Interviewer: The starting design is an antibody Fv against the minor tail protein of an unclassified Caudoviricetes virus.

The target is: MAIHSKVSKKKIEDGVRDRKAFNLNGTMFGVEFDEKFPYSNSFRRDVEGATYTINSYQQPVAWFKDGEWFVTERKWGVTTTNHTSNARLAIYNVTGKWPTPVPF

The antibody is: VH: EVQLQQSGPELVRPGASMKISCKASGYTLTNTSMNWVKQSHGKNLEWIGLIHTYIGIASYNQKFKGKATLTVDKSSSTAYMELLSLTSEDSAVYYCARASYDDDGDEIFDYWGQGTTLTVSS VL: QAVVTQESALTTSPGETVTLTCRSSTGAVTTSNSANWVQEKPDHLFTGLIGGTSNRLPGVPARFSGSLIGDKAALTITGAQTEDEAIYFCALTTGLTTVFGGGTKLTVL

Computed backbone of the complex, before any changes:
Amino acid sequence: MAIHSKVSKKKIEDGVRDRKAFNLNGTMFGVEFDEKFPYSNSFRRDVEGATYTINSYQQPVAWFKDGEWFVTERKWGVTTTNHTSNARLAIYNVTGKWPTPVPF
Amino acid sequence: EVQLQQSGPELVRPGASMKISCKASGYTLTNTSMNWVKQSHGKNLEWIGLIHTYIGIASYNQKFKGKATLTVDKSSSTAYMELLSLTSEDSAVYYCARASYDDDGDEIFDYWGQGTTLTVSS
Amino acid sequence: QAVVTQESALTTSPGETVTLTCRSSTGAVTTSNSANWVQEKPDHLFTGLIGGTSNRLPGVPARFSGSLIGDKAALTITGAQTEDEAIYFCALTTGLTTVFGGGTKLTVL
């Protein structure tokens, strides 16, 4: 489900600001980890070592690693592209800096 | 109809471990989490943690880190909570509770299991 | 960690309107806390009533409503019935971390 509401966008920003967990309609969610990068078969190698991920369905689309934010340039579909765009904007709105794009 | 069926009551010895199951039926495993709640003597409810049923990642109340481990088996639609190093303080009724989420990120606890009584005695 | 406070007990009569409240130690309760109200009946029967502050769950009688009143979440029973005698818990959520209140024992005489 694509993200359109101001309330939903604020939830993403709060997640970015505080690395606070959130779940929007079960399709876009922020997950924090007590230790770096949990061992999960659904996570890509480029996300390894992250302490917070923003996910579209099973795909991490943005993550926080070693004090920096990253965002995927990879595309899967229209809804995931919407989630990635909202994550990118939330990171900029909160930090004042665009996340580092990752081509995969 | 959504139903959460928990495993039956347990009597265990101090120091043991035990696993409570919560079998879900009547829904798909999208957009939900399974939450676990302890009800101790005096009727107090404590949230133990949740597991995102779709991605299988758990988040814990700090008080229960090292005490509880949450897992899910998607093929059997069953969530599990394992409790470690049991003491009399762990004697309680434990519930699983499903949460769903709306577009605004509201968490909605819509279904509860029947409870599992755990008694830890020497 | 937040402390969530509820009235310990309330008494009402059939047909009356009663309001239960839920306060957070960390500040005003808002829609961001996604207040949930859950009914406990004997023996350990838990039923969700309200989620997301005001959303009545399917199958819950229309006499139950959720709202924010001042700095608190509230559950209002309009026209209480004898079967509403139960313990009512509120739950407040921040970052998917949930804290339950101590529960309100509602007696309907």

How does it sit, numbering sequentially along each chain?

Designer: The structures and binding outcomes here all come from computational prediction, not measurement. In CDR-H2, heavy-chain I55 and I57 cover a hydrophobic patch of target F29, V31, F33 and F43, while heavy-chain Y54 meets target Y57 and Q58. Heavy-chain residues 101 to 105, in CDR-H3, reach target S5, V7, S8, K11, N23 and N25, largely through hydrogen bonds. Heavy-chain N31 rests on target G26, heavy-chain K65 forms a salt bridge with target D34, and light-chain L96 lies against target A21 and F22.

Interviewer: The first step is heavy-chain I to F at position 57. What happens?

Designer: Predicted affinity falls sharply. The isoleucine fits against target V31, F33 and F43, whereas the variant cannot be placed reliably. Perhaps the ring is too bulky in this setting.

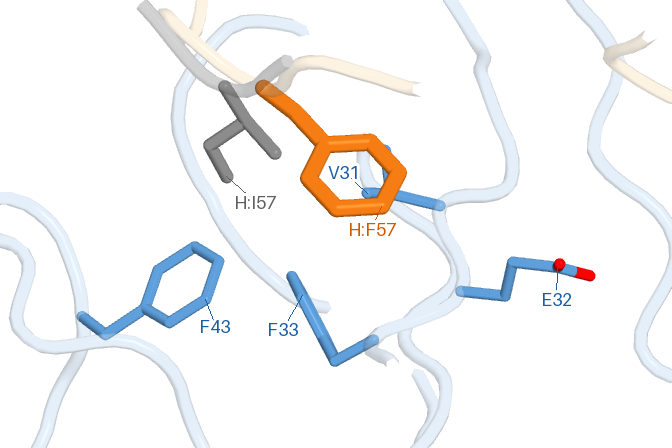
Heavy-chain I to F at position 57, overlaid on the earlier pose, with the old side chain gray, the new orange, and target V31, F33 and F43 blue. Here and below, any dashes link polar atoms that lie close in one sampled model; only those that persist from model to model count as bonds in the text.

Interviewer: What about heavy-chain N to P at position 31 with H to N at position 52?

Designer: The pair is expected to hurt badly. Heavy-chain N31 originally meets target G26, and heavy-chain H52 grazes target N23 and V31. No dependable pose emerges, and neither mutation can be singled out.

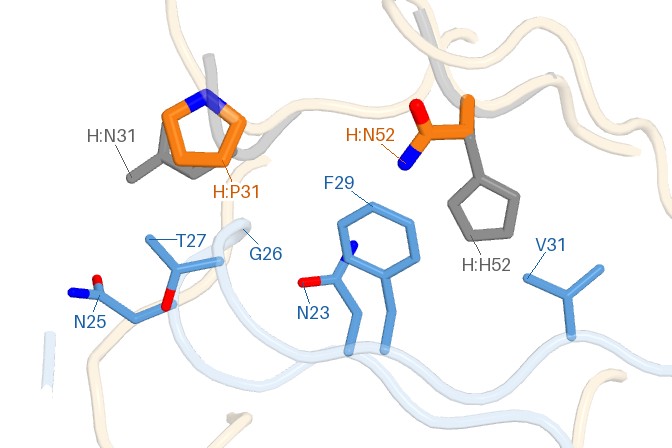
Both heavy-chain mutations, overlaid on the earlier pose near target N23, G26 and V31.

Interviewer: And heavy-chain D to V at position 103?

Designer: Predicted binding is far weaker, with an uncertain pose. The aspartate hydrogen-bonds to target N25 and the backbone of target S8, which valine's side chain cannot do, a plausible cause.

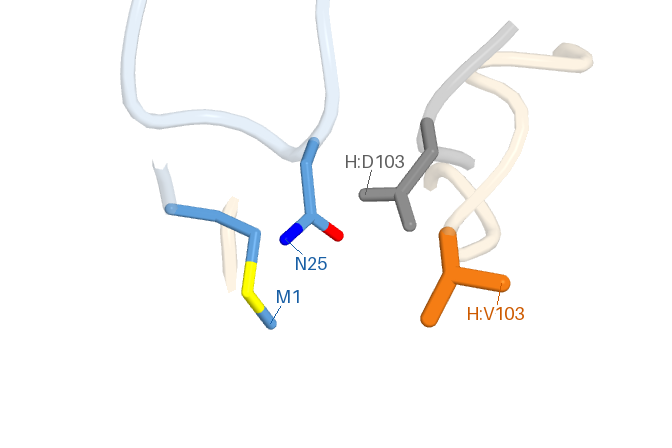
Heavy-chain D to V at position 103, overlaid on the earlier pose near target M1 and N25.

Interviewer: How does light-chain G to Y at position 95 fare?

Designer: It underperforms badly in silico. This CDR-L3 glycine only brushes target K20 and A21. A large ring may not fit this arrangement, though no trustworthy structure shows that.

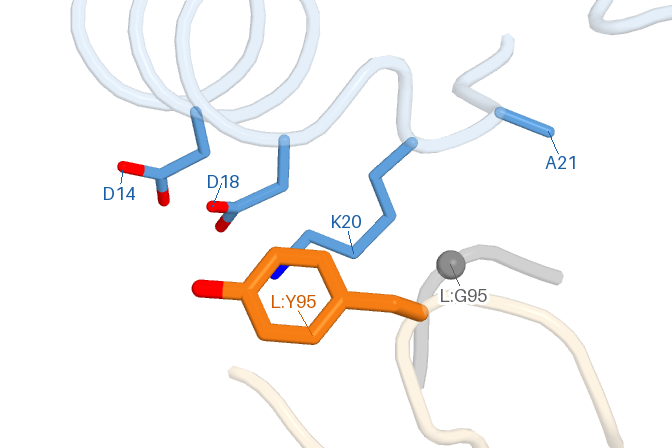
Light-chain G to Y at position 95, overlaid on the earlier pose near target D18, K20 and A21.

Interviewer: Suppose that mutation joins light-chain S to D at position 34 and heavy-chain I to F at position 57?

Designer: Predicted affinity again drops steeply, without a settled pose. Light-chain S34 has no stable contact to lose, and each of the other mutations is already unfavorable alone.

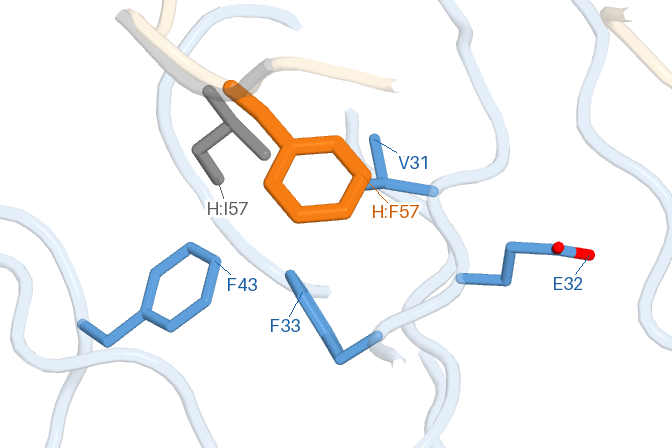
Heavy-chain I to F at position 57, overlaid on the earlier pose beside target V31, F33 and F43.

Interviewer: What of heavy-chain F to W at position 109 with light-chain G to Y at position 95?

Designer: This variant is predicted to bind far more weakly. Heavy-chain F109 has no lasting target contact, and with the placement unresolved, the tryptophan's own effect is unknown.

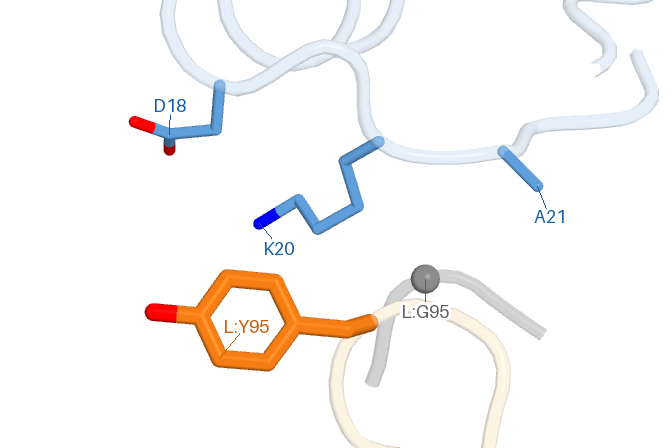
Light-chain G to Y at position 95, overlaid on the earlier pose beside target D18, K20 and A21.

Interviewer: And heavy-chain D to V at position 104 with light-chain L to G at position 96?

Designer: They are expected to hurt greatly. The aspartate hydrogen-bonds to target S5 and K11 and touches V7, while the leucine covers target A21 and F22. Losing either polarity or packing could matter, but the new pose is unreliable.

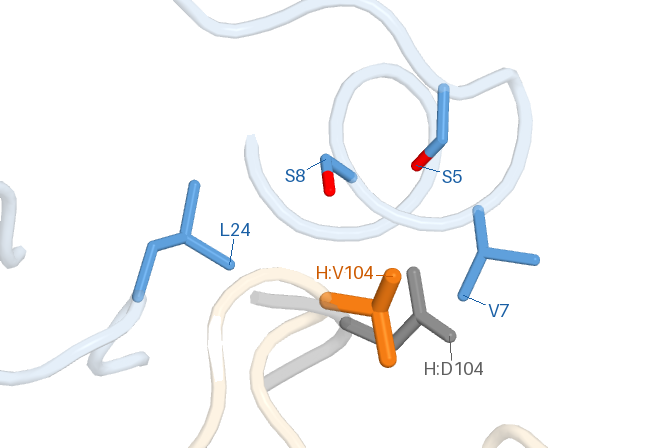
Heavy-chain D to V at position 104, with target S5, V7, S8 and L24.

Interviewer: Take heavy-chain H to F at position 52, with light-chain S to D at position 34 and G to Y at position 95.

Designer: Predicted binding is much weaker, so the starting design remains the incumbent. The original residues touch the target lightly at most, and there is no credible pose to explain the loss.

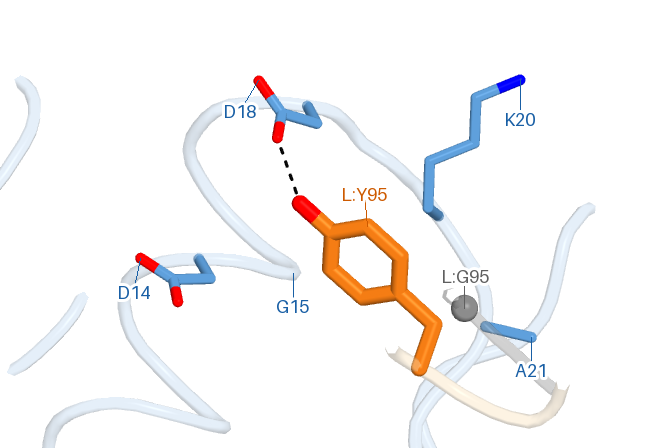
Light-chain G to Y at position 95, with target D14, D18, K20 and A21.

Interviewer: What about heavy-chain H to F at position 52 with I to F at position 57?

Designer: Predicted affinity rises, and this becomes the incumbent. The pose shifts: heavy-chain F52 settles on target N23, G26 and F29, while heavy-chain F57 keeps target V31 and trades F33 and F43 for F29, F37 and P38. Light-chain L96 gains target N23, although heavy-chain D102 and D104 lose contacts with target N25, V7 and K11. Since heavy-chain F57 alone is unfavorable, the rings probably cooperate around target F29.

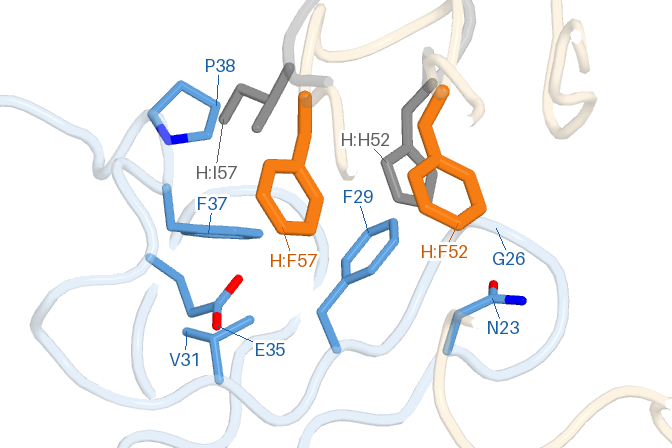
Both heavy-chain phenylalanine mutations near target N23, F29, F37 and P38, with the old binder overlaid on the new pose.

Interviewer: From there, what does light-chain S to D at position 34 do?

Designer: It is expected to help, and is carried forward. Where serine makes no consistent contact, this CDR-L1 aspartate forms a salt bridge with K11 on the target's helix. That charge pairing likely explains the gain.

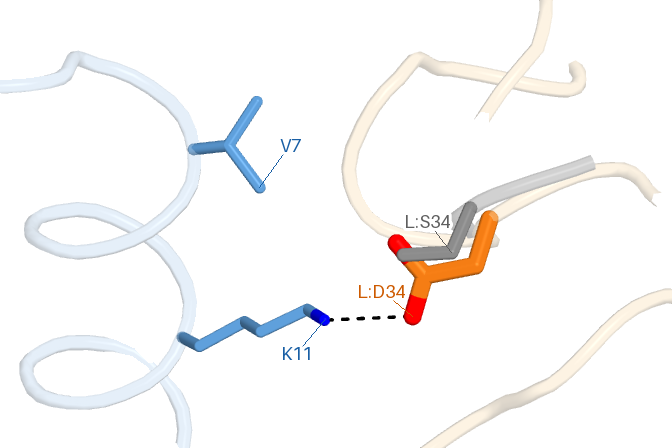
Light-chain S to D at position 34, with target V7 and K11.

Interviewer: And heavy-chain F to H at position 52?

Designer: Predicted affinity falls a long way. Histidine still meets target N23 and F29 but loses G26. The smaller, more polar ring seems to fill this site less well.

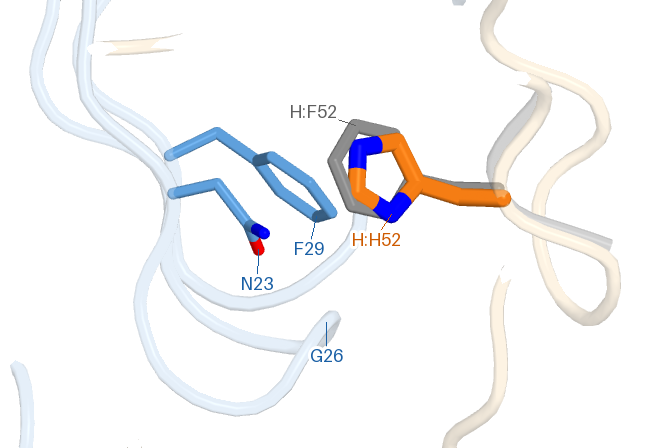
Heavy-chain F to H at position 52, with target N23, G26 and F29.

Interviewer: How about heavy-chain F to Y at position 52 and S to R at position 59, plus light-chain S to D at position 32?

Designer: The combination underperforms in silico. The tyrosine keeps the ring's packing and hydrogen-bonds to target N23. The arginine, unlike the serine, bonds to the backbone of target F22 and G30 and pairs with E35. However, light-chain D32 gives up target K10 and just skims V7, and heavy-chain Y101 loses target N23 and G26. The added polar bonds apparently do not repay those losses.

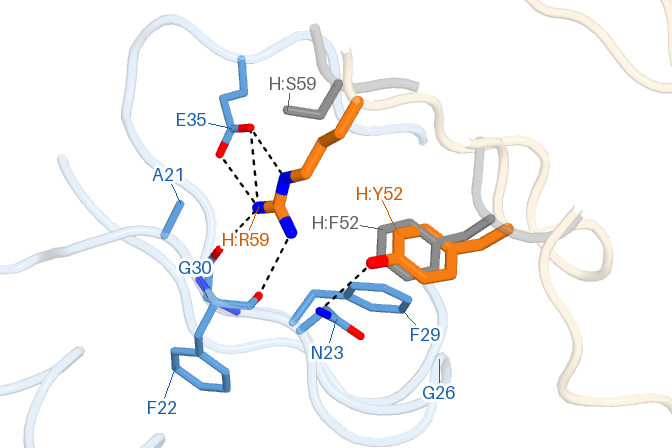
The mutations to heavy-chain Y52 and R59, with target F22, N23, G30 and E35.

Interviewer: What about heavy-chain Y to F at position 54 and D to H at position 104, with light-chain T to Y at position 30?

Designer: Predicted binding is weaker. Heavy-chain F54 retains target Y57, but the histidine exchanges hydrogen bonds with target S5 and S8 for packing against V7. Light-chain Y30 loses a faint touch on target K10, and heavy-chain Y101 loses its hydrogen bond to target N23 and its contact with G26. Lost hydrogen bonding may be responsible, though no mutation is isolated.

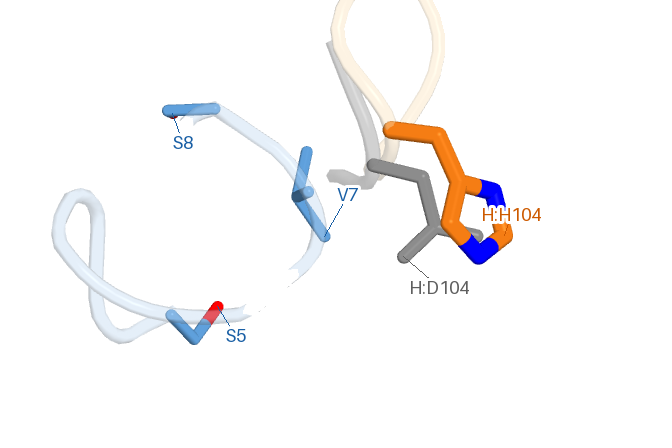
Heavy-chain D to H at position 104, with target S5, V7 and S8.

Interviewer: And heavy-chain L to S at position 29?

Designer: Predicted affinity is essentially unchanged, so the incumbent stays. Neither residue at this CDR-H1 position engages the target consistently.

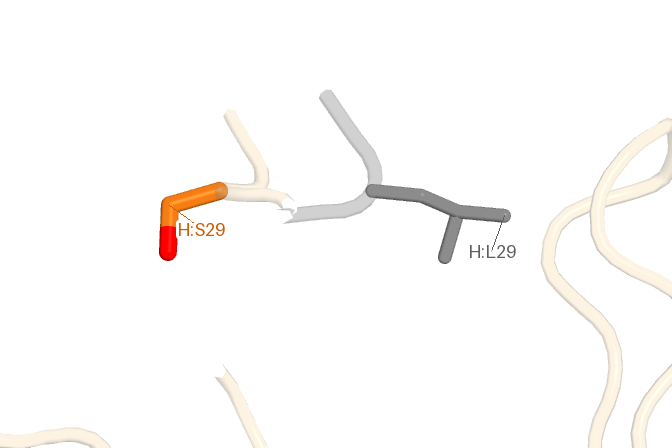
Heavy-chain L to S at position 29, with the old binder overlaid on the new pose and no target residue nearby.

Interviewer: Suppose that mutation accompanies light-chain T to Q at position 94 and G to Y at position 95?

Designer: This design is predicted to bind more tightly, and all three are kept. Where glycine grazes target A21 and F22, tyrosine lies against target D18 and K20 and hydrogen-bonds to D18. The other two positions make no regular contact, so tyrosine is the likeliest contributor, though it is not isolated. Its earlier failures suggest that it needs the shifted pose.

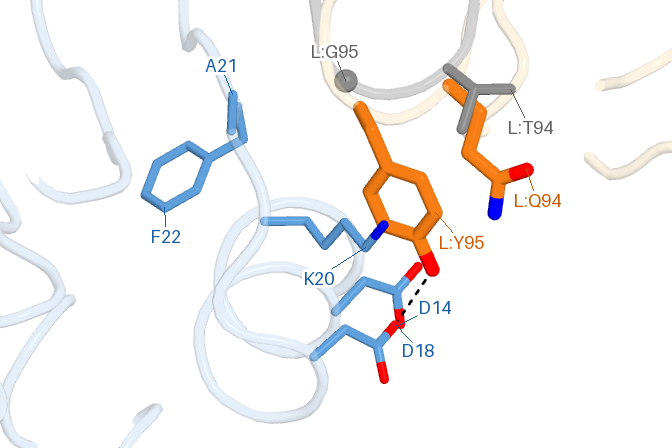
The mutations to light-chain Q94 and Y95, with target D18, K20, A21 and F22.

Interviewer: What happens with heavy-chain I to G at position 55 and E to D at position 107?

Designer: They are expected to hurt severely. The isoleucine spans target F29, F37, P38, Y57 and Q58, while glycine hardly reaches P38 and Q58. Either acid only brushes target K11 and N23. Light-chain Y95 gains target D14 and heavy-chain N31 loses target T27, but the missing hydrophobic bulk is the probable cause.

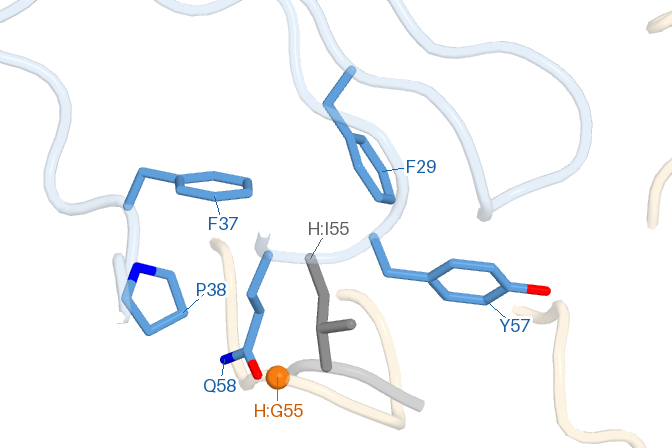
Heavy-chain I to G at position 55, with target F29, F37, P38, Y57 and Q58.

Interviewer: And heavy-chain F to I at position 57?

Designer: Predicted binding is far weaker. The isoleucine keeps target F29, F37 and P38 but loses V31. Heavy-chain I55 also loses target F37 and P38, and heavy-chain N31 loses target T27, suggesting that the ring helps position other residues.

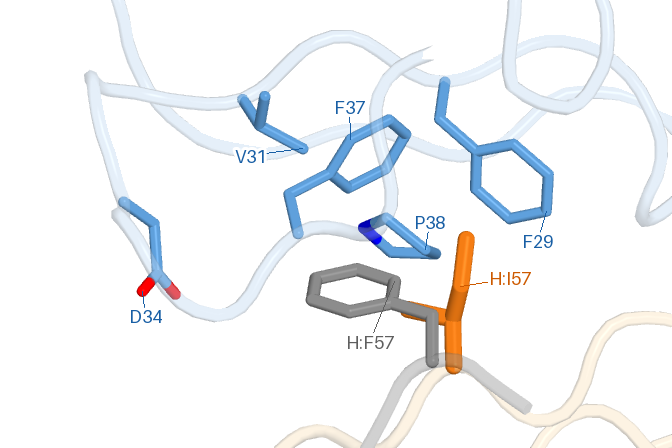
Heavy-chain F to I at position 57, with target F29, V31, F37 and P38.

Interviewer: Which design comes out best?

Designer: The incumbent carrying heavy-chain S29, F52 and F57 with light-chain D34, Q94 and Y95. It far outperforms the start in silico, with a confidently modelled interface.

Its sequence is: VH: EVQLQQSGPELVRPGASMKISCKASGYTSTNTSMNWVKQSHGKNLEWIGLIFTYIGFASYNQKFKGKATLTVDKSSSTAYMELLSLTSEDSAVYYCARASYDDDGDEIFDYWGQGTTLTVSS VL: QAVVTQESALTTSPGETVTLTCRSSTGAVTTSNDANWVQEKPDHLFTGLIGGTSNRLPGVPARFSGSLIGDKAALTITGAQTEDEAIYFCALTQYLTTVFGGGTKLTVL

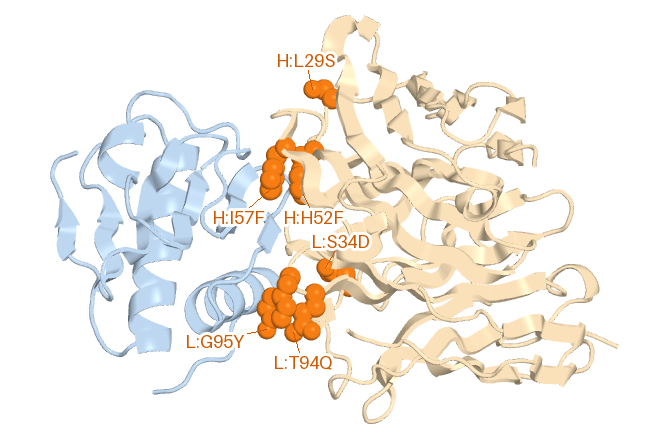
The final complex, with the target pale blue, the binder pale orange and the mutated side chains as orange spheres.

Interviewer: So what does this target want from a binder?

Designer: The predictions favor a hydrophobic CDR-H2 around target F29, V31, F37 and P38: phenylalanines together at heavy-chain 52 and 57, with isoleucine at 55. Given that core, they favor an acid at light-chain 34 facing target K11, and probably tyrosine at light-chain 95 facing target D18. They also appear to favor keeping heavy-chain Y101 against target N23, the aspartates at heavy-chain 103 and 104, and light-chain L96. They disfavor shrinking the core side chains, installing either phenylalanine without its partner, and adding polar bonds at the expense of existing contacts.